Reading a Minibinder Against a Response Regulator, One Change at a Time

The target is a response regulator from Rhizobiaceae with a CheY-like receiver, an AAA-type ATPase and a DNA-binding domain; the sequence shown may cover only one of these.

Target sequence: MLTNVTRRRLATEAMNQRVMIVEDEFLIALDVAETIEAMGLKVAGFANARKHALALAAYADIALVDVNLSDGRTGPEIGRELAEQYGITVVFMTGNPDDVEAGVKGSLGVLTKPVMPDVVEKTIDYAVANRLGGMAIVPRELKVFPQNH

Starting binder: MSRRELIERLIRRFRRVARNFAREHEDLGVYRIRAEELPNGRVRLKVLDRDGDVVAVFTLTEEELRRIAR

Predicted structure:
């Protein structure tokens, strides 16, 4: 059972979570950022290549990562690096979820594009809960990878 | 809405969300965005940090720009 002090700390930490968006389509990235801001959470920044994602990694807790980026199909490797080296909770976005069928070690799961604002919101709530040991419903749209137990 | 007006609307939307970036990333400075019209009717957007280094580059088609107006 969580105490009132612990419950308040978890709520404060949830509001301080910072989301990086690794995406090469600007309108998608902007729409996602606006959704995150409307949730009262923080956007760590935009990146559309590995170098830029790594530059933001020290400022992010969660990352939404497109599998296909302007420099090729580099998203899975970027996501692995963010998760393994920086402890970032990674969720992929892809037009074809079979591209990450075996899962990427250290990632939470994958969403199939187009990703609607309510799905972004539910997924981020789940990612926050996953990071903080809280409870949240797994969105039906999120294919969860079997490493987070 | 003209292409220039669409670009300005897009930049205003970016700047609204980027205000939170600046507050969280004092060491990276205030992000700026610049638009460059391309000969083929596309628009290139460059996101720059305080030092003028490019941290993201996006290219939008005319159709993508028109979706901003909706």
């Amino acid at each position: 059972m969580l105490t009132n002090v612990t419950r308040r700390r978890l709520a404060t930490e949830a509001m301080n979570q910072r989301v990086m968006i690794v995406e090469d389509e600007f309108l998608i990235a902007l729409d996602v950022a606006e959704t995150i801001e409307a949730m009262g959470l923080k956007v760590a920044g935009f990146a559309n290549a590995r170098k830029h994602a790594l530059a933001l990694a020290a400022y992010a807790d969660i990352a939404l990562v497109d599998v296909n980026l302007s420099d090729g199909r580099t998203g899975p490797e970027i996501g692995r690096e963010l998760a393994e080296q920086y402890g970032i909770t990674v969720v992929f976005m892809t037009g074809n979820p079979d591209d990450v069928e075996a899962g990427v070690k250290g990632s939470l799961g994958v969403l199939t594009k187009p990703v609607m604002p309510d799905v972004v919101e539910k997924t981020i709530d789940y990612a926050v809960a996953n990071r903080l040991g809280g409870m949240a419903i797994v969105p039906r749209e999120l294919k969860v990878f079997p490493q987070n137990h | 809405m003209s292409r220039r007006e669409l670009i300005e609307r897009l930049i205003r939307r970016f700047r609204r969300v980027a205000r939170n970036f600046a507050r969280e990333h004092e060491d990276l400075g205030v992000y700026r965005i610049r638009a460059e019209e391309l000969p083929n009717g596309r628009v290139r957007l460059k996101v720059l940090d305080r030092d003028g280094d490019v941290v993201a580059v996006f290219t939008l088609t005319e159709e993508e720009l028109r979706r901003i107006a909706r």

Every structure and every outcome below is computed, judged from modelled complexes and how good their interfaces look, and none is measured in a laboratory.

1. What happens when valine 17, in the binder's first helix, goes to proline and leucine 28, in the loop after it, goes to isoleucine? Result: the design is far less likely to bind, by the model, and the starting design remains the working design. Val17 packs against the target's Ala33 and Glu34, and Leu28 against its Tyr59. The changed design has no dependable modelled placement, so its contacts cannot be read. Proline fits poorly inside a helix, which may be part of the trouble, but the two changes are not separated.

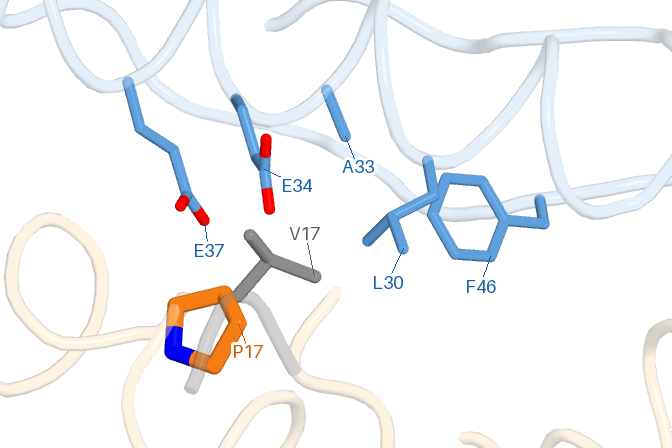
Valine 17 to proline, with the old side chain in gray, the new one in orange and target residues including Ala33, Glu34 and Glu37 in blue. In every panel, a dashed line is a polar contact in that particular model; some don't hold up in repeat predictions, and the text doesn't count them.

2. Can tyrosine replace leucine both at position 28, in the loop, and at position 45, in the second strand? Result: predicted affinity falls, and neither change is kept. Leu28 rests on the target's Tyr59 and Leu45 on its Phe26. With both tyrosines the model finds no trustworthy pose. Tyrosine is bulkier and more polar than leucine, which perhaps suits these greasy contacts less well, though the pair cannot be split.

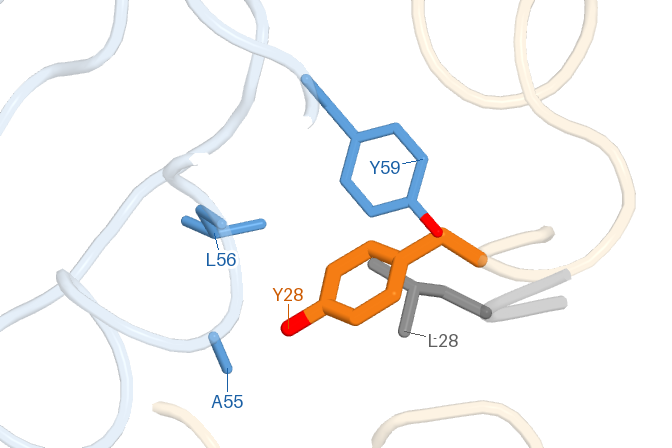
Leucine 28 to tyrosine, near the target's Ala55, Leu56 and Tyr59.

3. In the third strand, how does the design respond to valine 57 to glutamine together with phenylalanine 58 to tyrosine? Result: the pair is predicted to be neutral, so the working design does not change. The backbone at position 57 keeps its hydrogen bond to the target's Asn48. Phe58 packs on Asp24, Glu25, Phe26 and Phe46; Tyr58 loses Phe46, while its side chain gains a hydrogen bond to the backbone of Glu23. That gain and loss may roughly cancel.

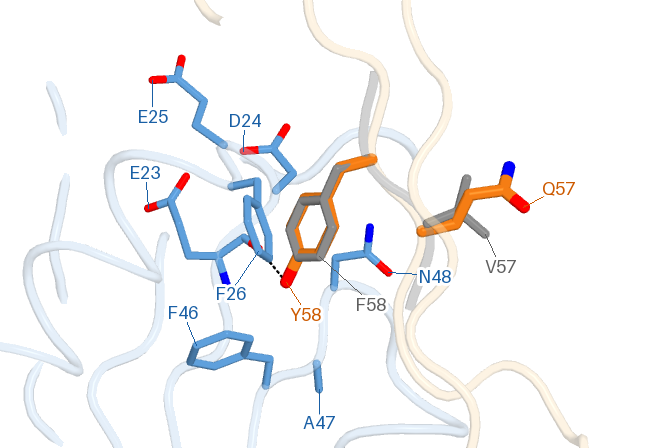
Valine 57 to glutamine and phenylalanine 58 to tyrosine, beside target residues including Glu23, Phe26, Phe46 and Asn48.

4. Histidine 25 lies in the loop after the first helix. Is methionine a fair substitute? Result: by the model, this design is less likely to bind, and histidine stays. The His25 side chain hydrogen-bonds to the backbone of the target's Ala44 and also packs on Ala44 and Tyr59. No reliable pose exists for the methionine version. Methionine cannot make a comparable hydrogen bond, a likely part of the cost.

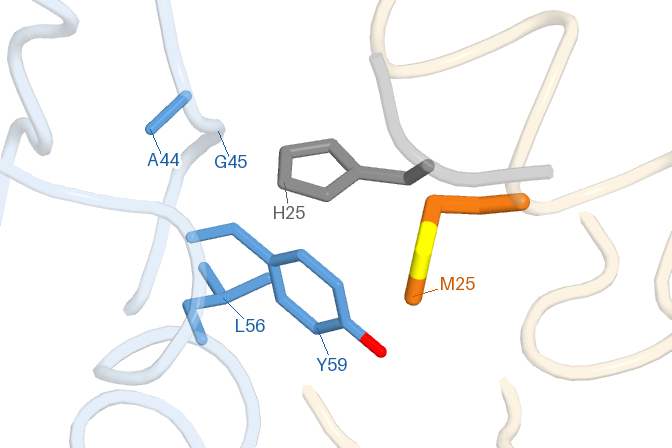
Histidine 25 to methionine, near the target's Ala44, Gly45, Leu56 and Tyr59.

5. What does a longer, polar side chain do in the third strand, when alanine 56 goes to glutamine? Result: the change is predicted to be beneficial, and the working design now carries Gln56. Ala56 only grazes the target's Phe46, Asn48 and His52. The Gln56 side chain hydrogen-bonds to the backbone of Phe46 and Asn48 and packs on Ala47 and His52. Glutamine probably helps because it is long enough to reach these polar groups and able to bond with them.

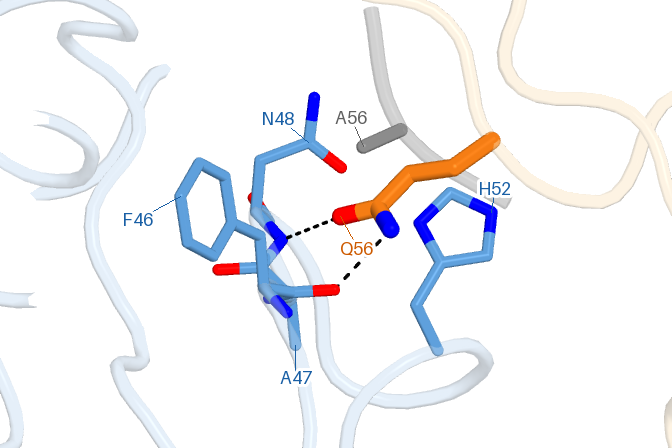
Alanine 56 to glutamine, facing the target's Phe46, Ala47, Asn48 and His52.

6. Suppose glutamate 24, in the loop, is shortened to aspartate while arginine 67, in the second helix, goes to glutamate. Does the charge pattern still work? Result: predicted affinity drops, and both changes are set aside. Asp24 keeps the salt bridge to the target's Lys42 but loses the packing Glu24 had there. Arg67 lightly touches the target's Glu25, and Glu67 has no lasting contact. Binder Leu60 also loses the target's Leu27. Placing a negative charge near Glu25 may hurt, but the pair is not separated.

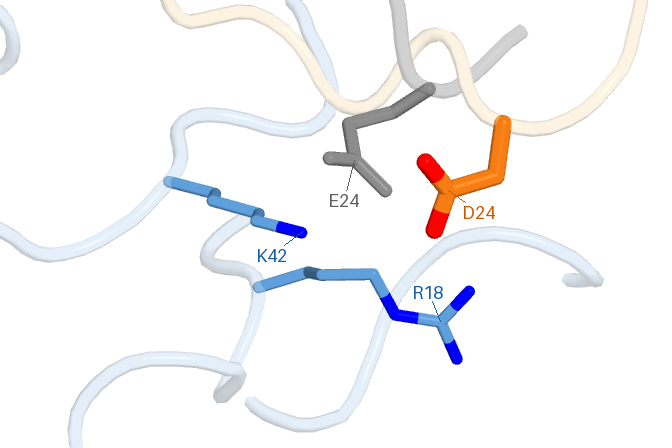
Glutamate 24 to aspartate, near the target's Arg18 and Lys42.

7. Arginine 13 sits in the first helix. Can small, uncharged serine do its job? Result: the change is predicted to be strongly deleterious, and arginine remains. Arg13 packs on the target's Leu30 and forms salt bridges with Asp31 and Glu34. The serine design has no settled pose. Serine has neither the positive charge nor the length to replace those contacts, which plausibly explains the large loss.

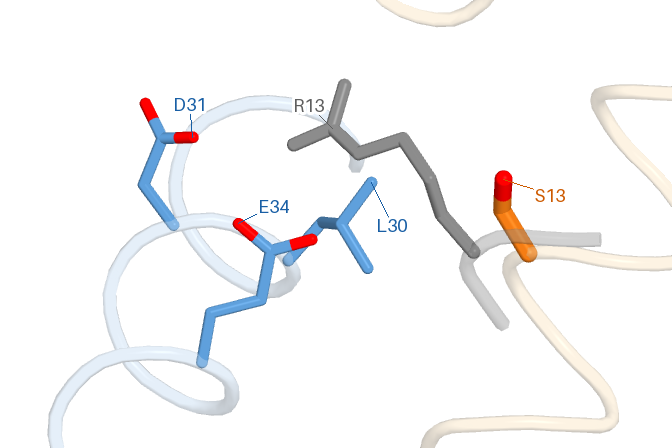
Arginine 13 to serine, near the target's Leu30, Asp31 and Glu34.

8. Valine 47, in the second strand, has no lasting contact with the target. Is there something to gain from phenylalanine? Result: the design is more likely to bind, by the model, and Phe47 joins Gln56 in the working design. The new ring packs on the target's Phe26 and Phe46. A larger aromatic side chain probably reaches a greasy, aromatic surface that valine is too small to touch.

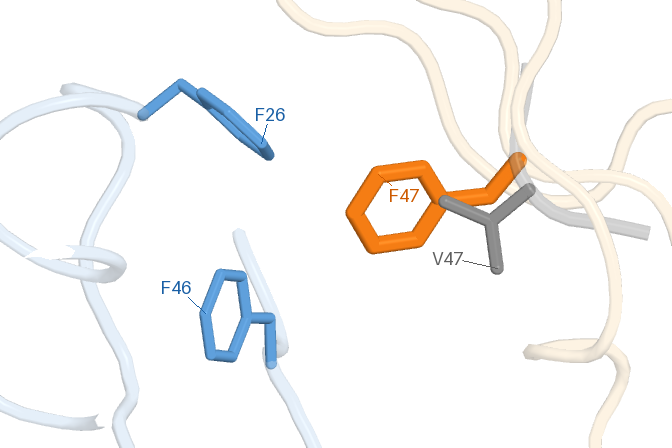
Valine 47 to phenylalanine, near the target's Phe26 and Phe46.

9. What if two negative charges go at once, with glutamate 24 to arginine in the loop and glutamate 64 to valine in the second helix? Result: predicted affinity falls sharply, and the working design keeps both glutamates. Glu24 now only brushes the target's Tyr59. Glu64 packs on Leu27 but sits close to Glu25, which carries the same charge. The changed design has no dependable pose, and the old contacts do not explain so large a loss.

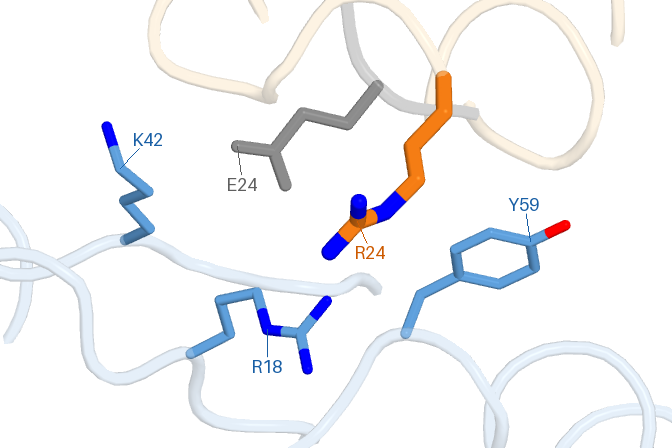
Glutamate 24 to arginine, near the target's Arg18, Lys42 and Tyr59.

10. Arginine 13 goes to phenylalanine in the first helix, and phenylalanine 58 to leucine in the third strand. Can greasy side chains hold both places? Result: this pair is predicted to be strongly deleterious, and it is dropped. Arg13 still packs on the target's Leu30 and pairs with Asp31 and Glu34, while Phe58 packs on Asp24, Phe26, Phe46 and Asn48. The new pose is unreliable. Phenylalanine cannot supply the lost positive charge, a probable contributor, though the share of each change is unknown.

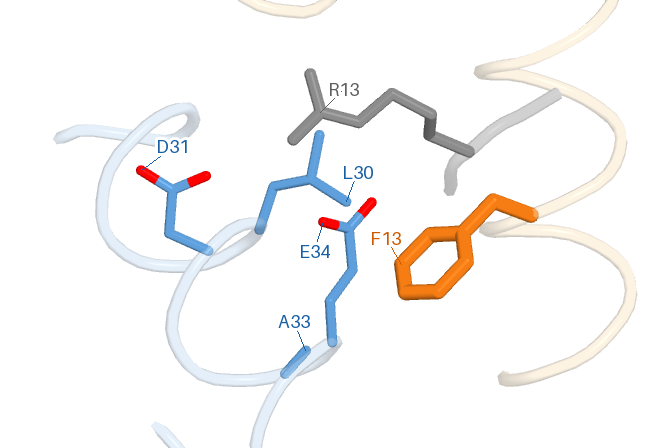
Arginine 13 to phenylalanine, near the target's Leu30, Asp31, Ala33 and Glu34.

11. How much rides on leucine 45, in the second strand, if it is cut back to alanine? Result: a great deal; the design is far less likely to bind, by the model, and leucine stays. Leu45 packs on the target's Phe26, and Ala45 has no lasting contact. Binder Leu60 picks up Phe26, which does not appear to compensate. Alanine is probably too small to fill the space.

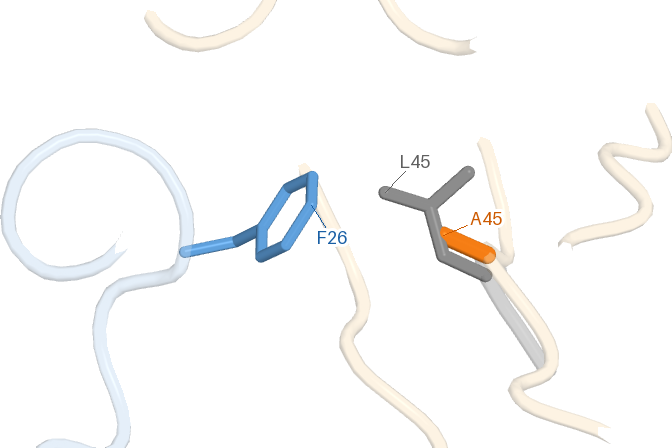
Leucine 45 to alanine, near the target's Phe26.

12. Two neighbors in the third strand change together: glutamine 56 to methionine and phenylalanine 58 to alanine. Does the strand keep its grip? Result: predicted affinity falls by a large margin, and the working design is unaltered. Met56 packs on the target's Phe46 and His52 but loses glutamine's hydrogen bonds to the backbone of Phe46 and Asn48. Ala58 keeps only Phe26. A new salt bridge from binder Arg16 to Glu34 does not rescue the design. Lost polarity and lost aromatic bulk may both matter.

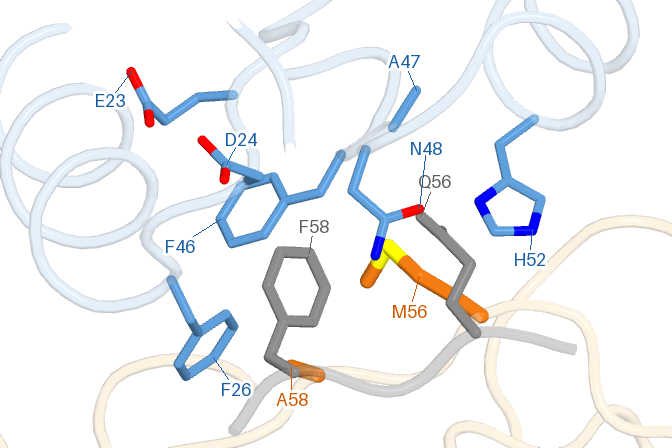
Glutamine 56 to methionine and phenylalanine 58 to alanine, near target residues including Asp24, Phe26, Phe46, Asn48 and His52.

13. Isoleucine 33, in the first strand, goes to alanine, and glutamate 64, in the second helix, to aspartate. Is trimming both tolerated? Result: no; the pair is predicted to be strongly deleterious, and neither is carried forward. Ile33 packs on the target's Phe26, while Ala33 has no steady contact. Asp64 still packs on Leu27 and remains negative near Glu25. Binder Phe47 loses Phe46, and Gln56 loses its bond to the backbone of Asn48. The smaller alanine may weaken the packing, but the changes are not isolated.

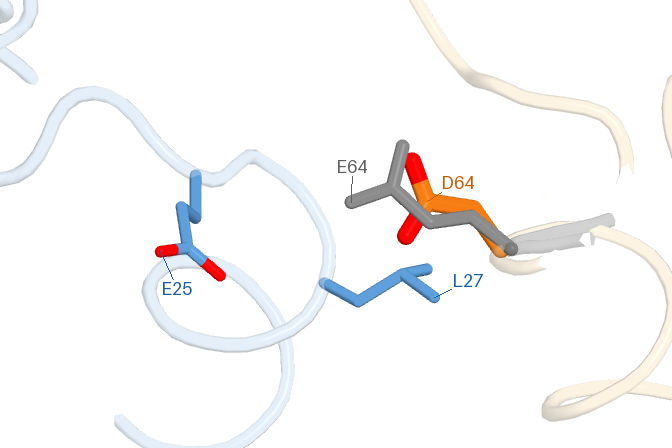
Glutamate 64 to aspartate, near the target's Glu25 and Leu27.

14. In the loop after the first helix, alanine 22 goes to proline and glutamate 24 to aspartate. How does the loop take it? Result: the design is more likely to bind, by the model, and both changes enter the working design. Ala22 has no lasting contact; Pro22 packs on the target's Leu56 and Tyr59. Asp24 loses Glu24's faint touch on Tyr59. Elsewhere, binder Asp27 gains a salt bridge with Lys51, while Ile33 and Phe47 lose packing. Proline's larger greasy surface may help, but credit stays shared.

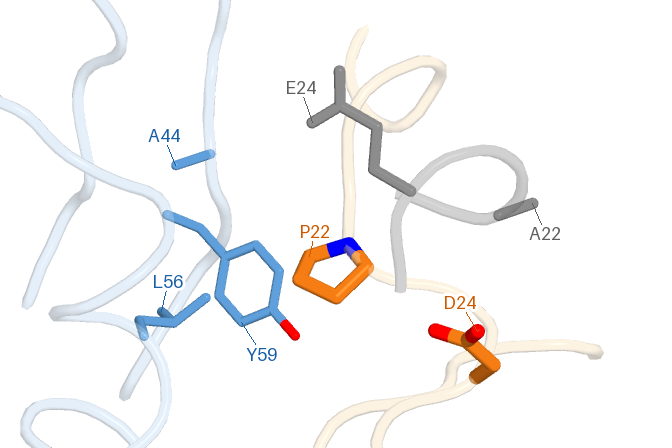
Alanine 22 to proline and glutamate 24 to aspartate, with the old binder laid onto the new pose, near the target's Ala44, Leu56 and Tyr59.

15. With the loop altered, is leucine 45 to alanine any easier to accept? Result: predicted affinity still falls, though less drastically than before, and Leu45 stays. The packing on the target's Phe26 is lost again. Binder Phe47 regains Phe46, but Leu10 loses Leu27 and Leu30. Once more, alanine is probably too small for this spot.

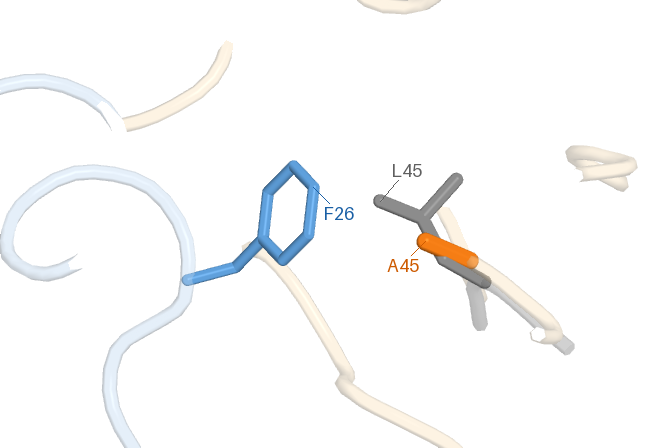
Leucine 45 to alanine in the altered design, near the target's Phe26.

16. Histidine 25 goes to methionine in the loop, this time with glutamate 64 to glutamine in the second helix. What is the net effect? Result: the pair is predicted to be beneficial, and both changes are kept. His25 has only its packing on the target's Tyr59 left to lose, and Met25 has no steady contact. Gln64 still packs on Leu27 and now hydrogen-bonds to Glu25. Removing a like charge there likely helps, though the pair is not separated. Binder Leu10 does lose its packing on Phe26, Leu27 and Leu30.

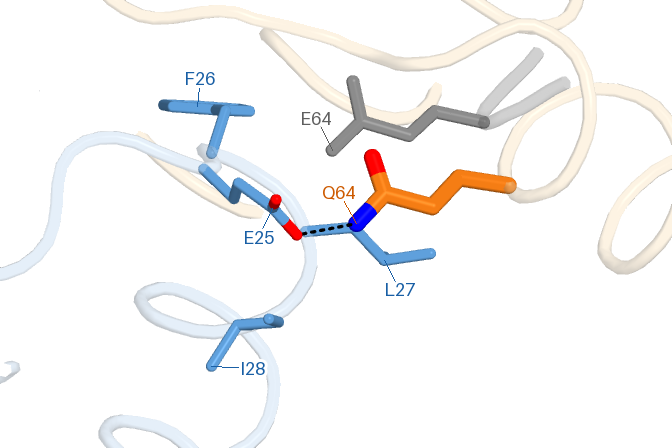
Glutamate 64 to glutamine, near the target's Glu25, Phe26, Leu27 and Ile28.

17. Near the end of the third strand, threonine 59 goes to serine and leucine 60 to tyrosine. Are these close enough in character? Result: the model says not; the design is far less likely to bind, and the working design stands. Ser59 keeps the backbone pairing with the target's Asp24 and Phe26 but loses the side-chain bond to the backbone of Asp24. Tyr60 keeps Phe26 and loses Leu27. Binder Gln64 also loses its bond to Glu25. Tyrosine's bulk and polarity may suit this greasy contact poorly, but the pair is not split.

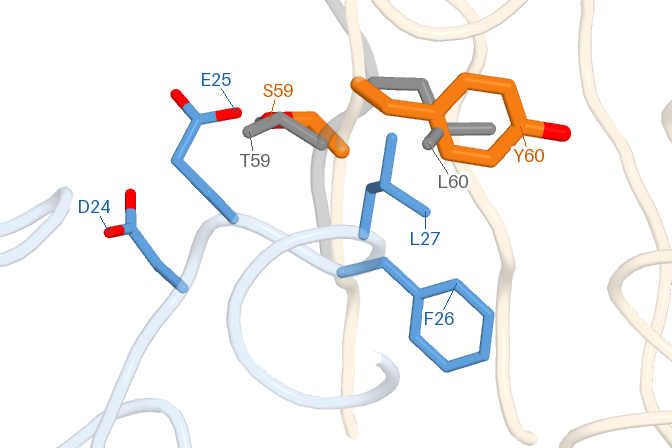
Threonine 59 to serine and leucine 60 to tyrosine, near the target's Asp24, Glu25, Phe26 and Leu27.

18. Arginine 16, in the first helix, goes to proline, and arginine 32, in the first strand, to histidine. Neither arginine has a lasting contact with the target, so are they free to change? Result: the pair is predicted to be strongly deleterious, and both arginines stay. No trustworthy pose remains, and the contacts do not explain the loss. Proline may disturb the helix itself.

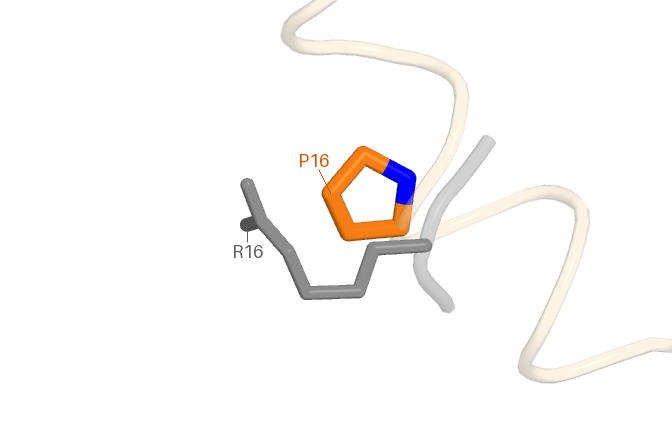
Arginine 16 to proline, with no target residue close enough to be drawn.

The best design overall is the one from the sixteenth trial, carrying Pro22, Asp24, Met25, Phe47, Gln56 and Gln64, and it is predicted to bind far better than the start.

Final binder: MSRRELIERLIRRFRRVARNFPRDMEDLGVYRIRAEELPNGRVRLKFLDRDGDVVQVFTLTEEQLRRIAR

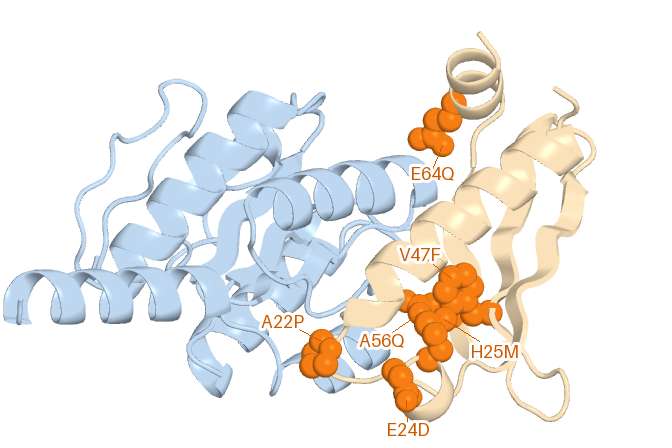
The whole final complex, with the target in pale blue, the binder in pale orange and the side chains that differ from the start as orange spheres.

What does this target want from a binder? The predictions favor a long, positive side chain at position 13, facing the target's Leu30, Asp31 and Glu34; serine alone fares far worse there. They favor leucine at 45 against Phe26, since alanine loses twice. At 56 they favor glutamine, which bonds to polar groups around Phe46, Asn48 and His52.

An aromatic side chain looks best at 58: tyrosine is neutral in its pair, while leucine and alanine appear only in pairs that fail. Phenylalanine at 47 helps when introduced, although its packing fades in later models. Near Glu25, the predictions lean toward a neutral, polar glutamine at 64, with doubt, because every change there comes with another. Threonine 59 and leucine 60 are best left alone until tested apart.

Proline goes with a gain in the loop at 22 and with large losses inside the first helix at 16 and 17, always alongside a second change. Methionine at 25 loses on its own early and is accepted later with Gln64, so its value depends on the surrounding design. The predictions advise against shrinking greasy contacts on Phe26, giving up the charge at 13, or assuming that a residue without contacts is free to change.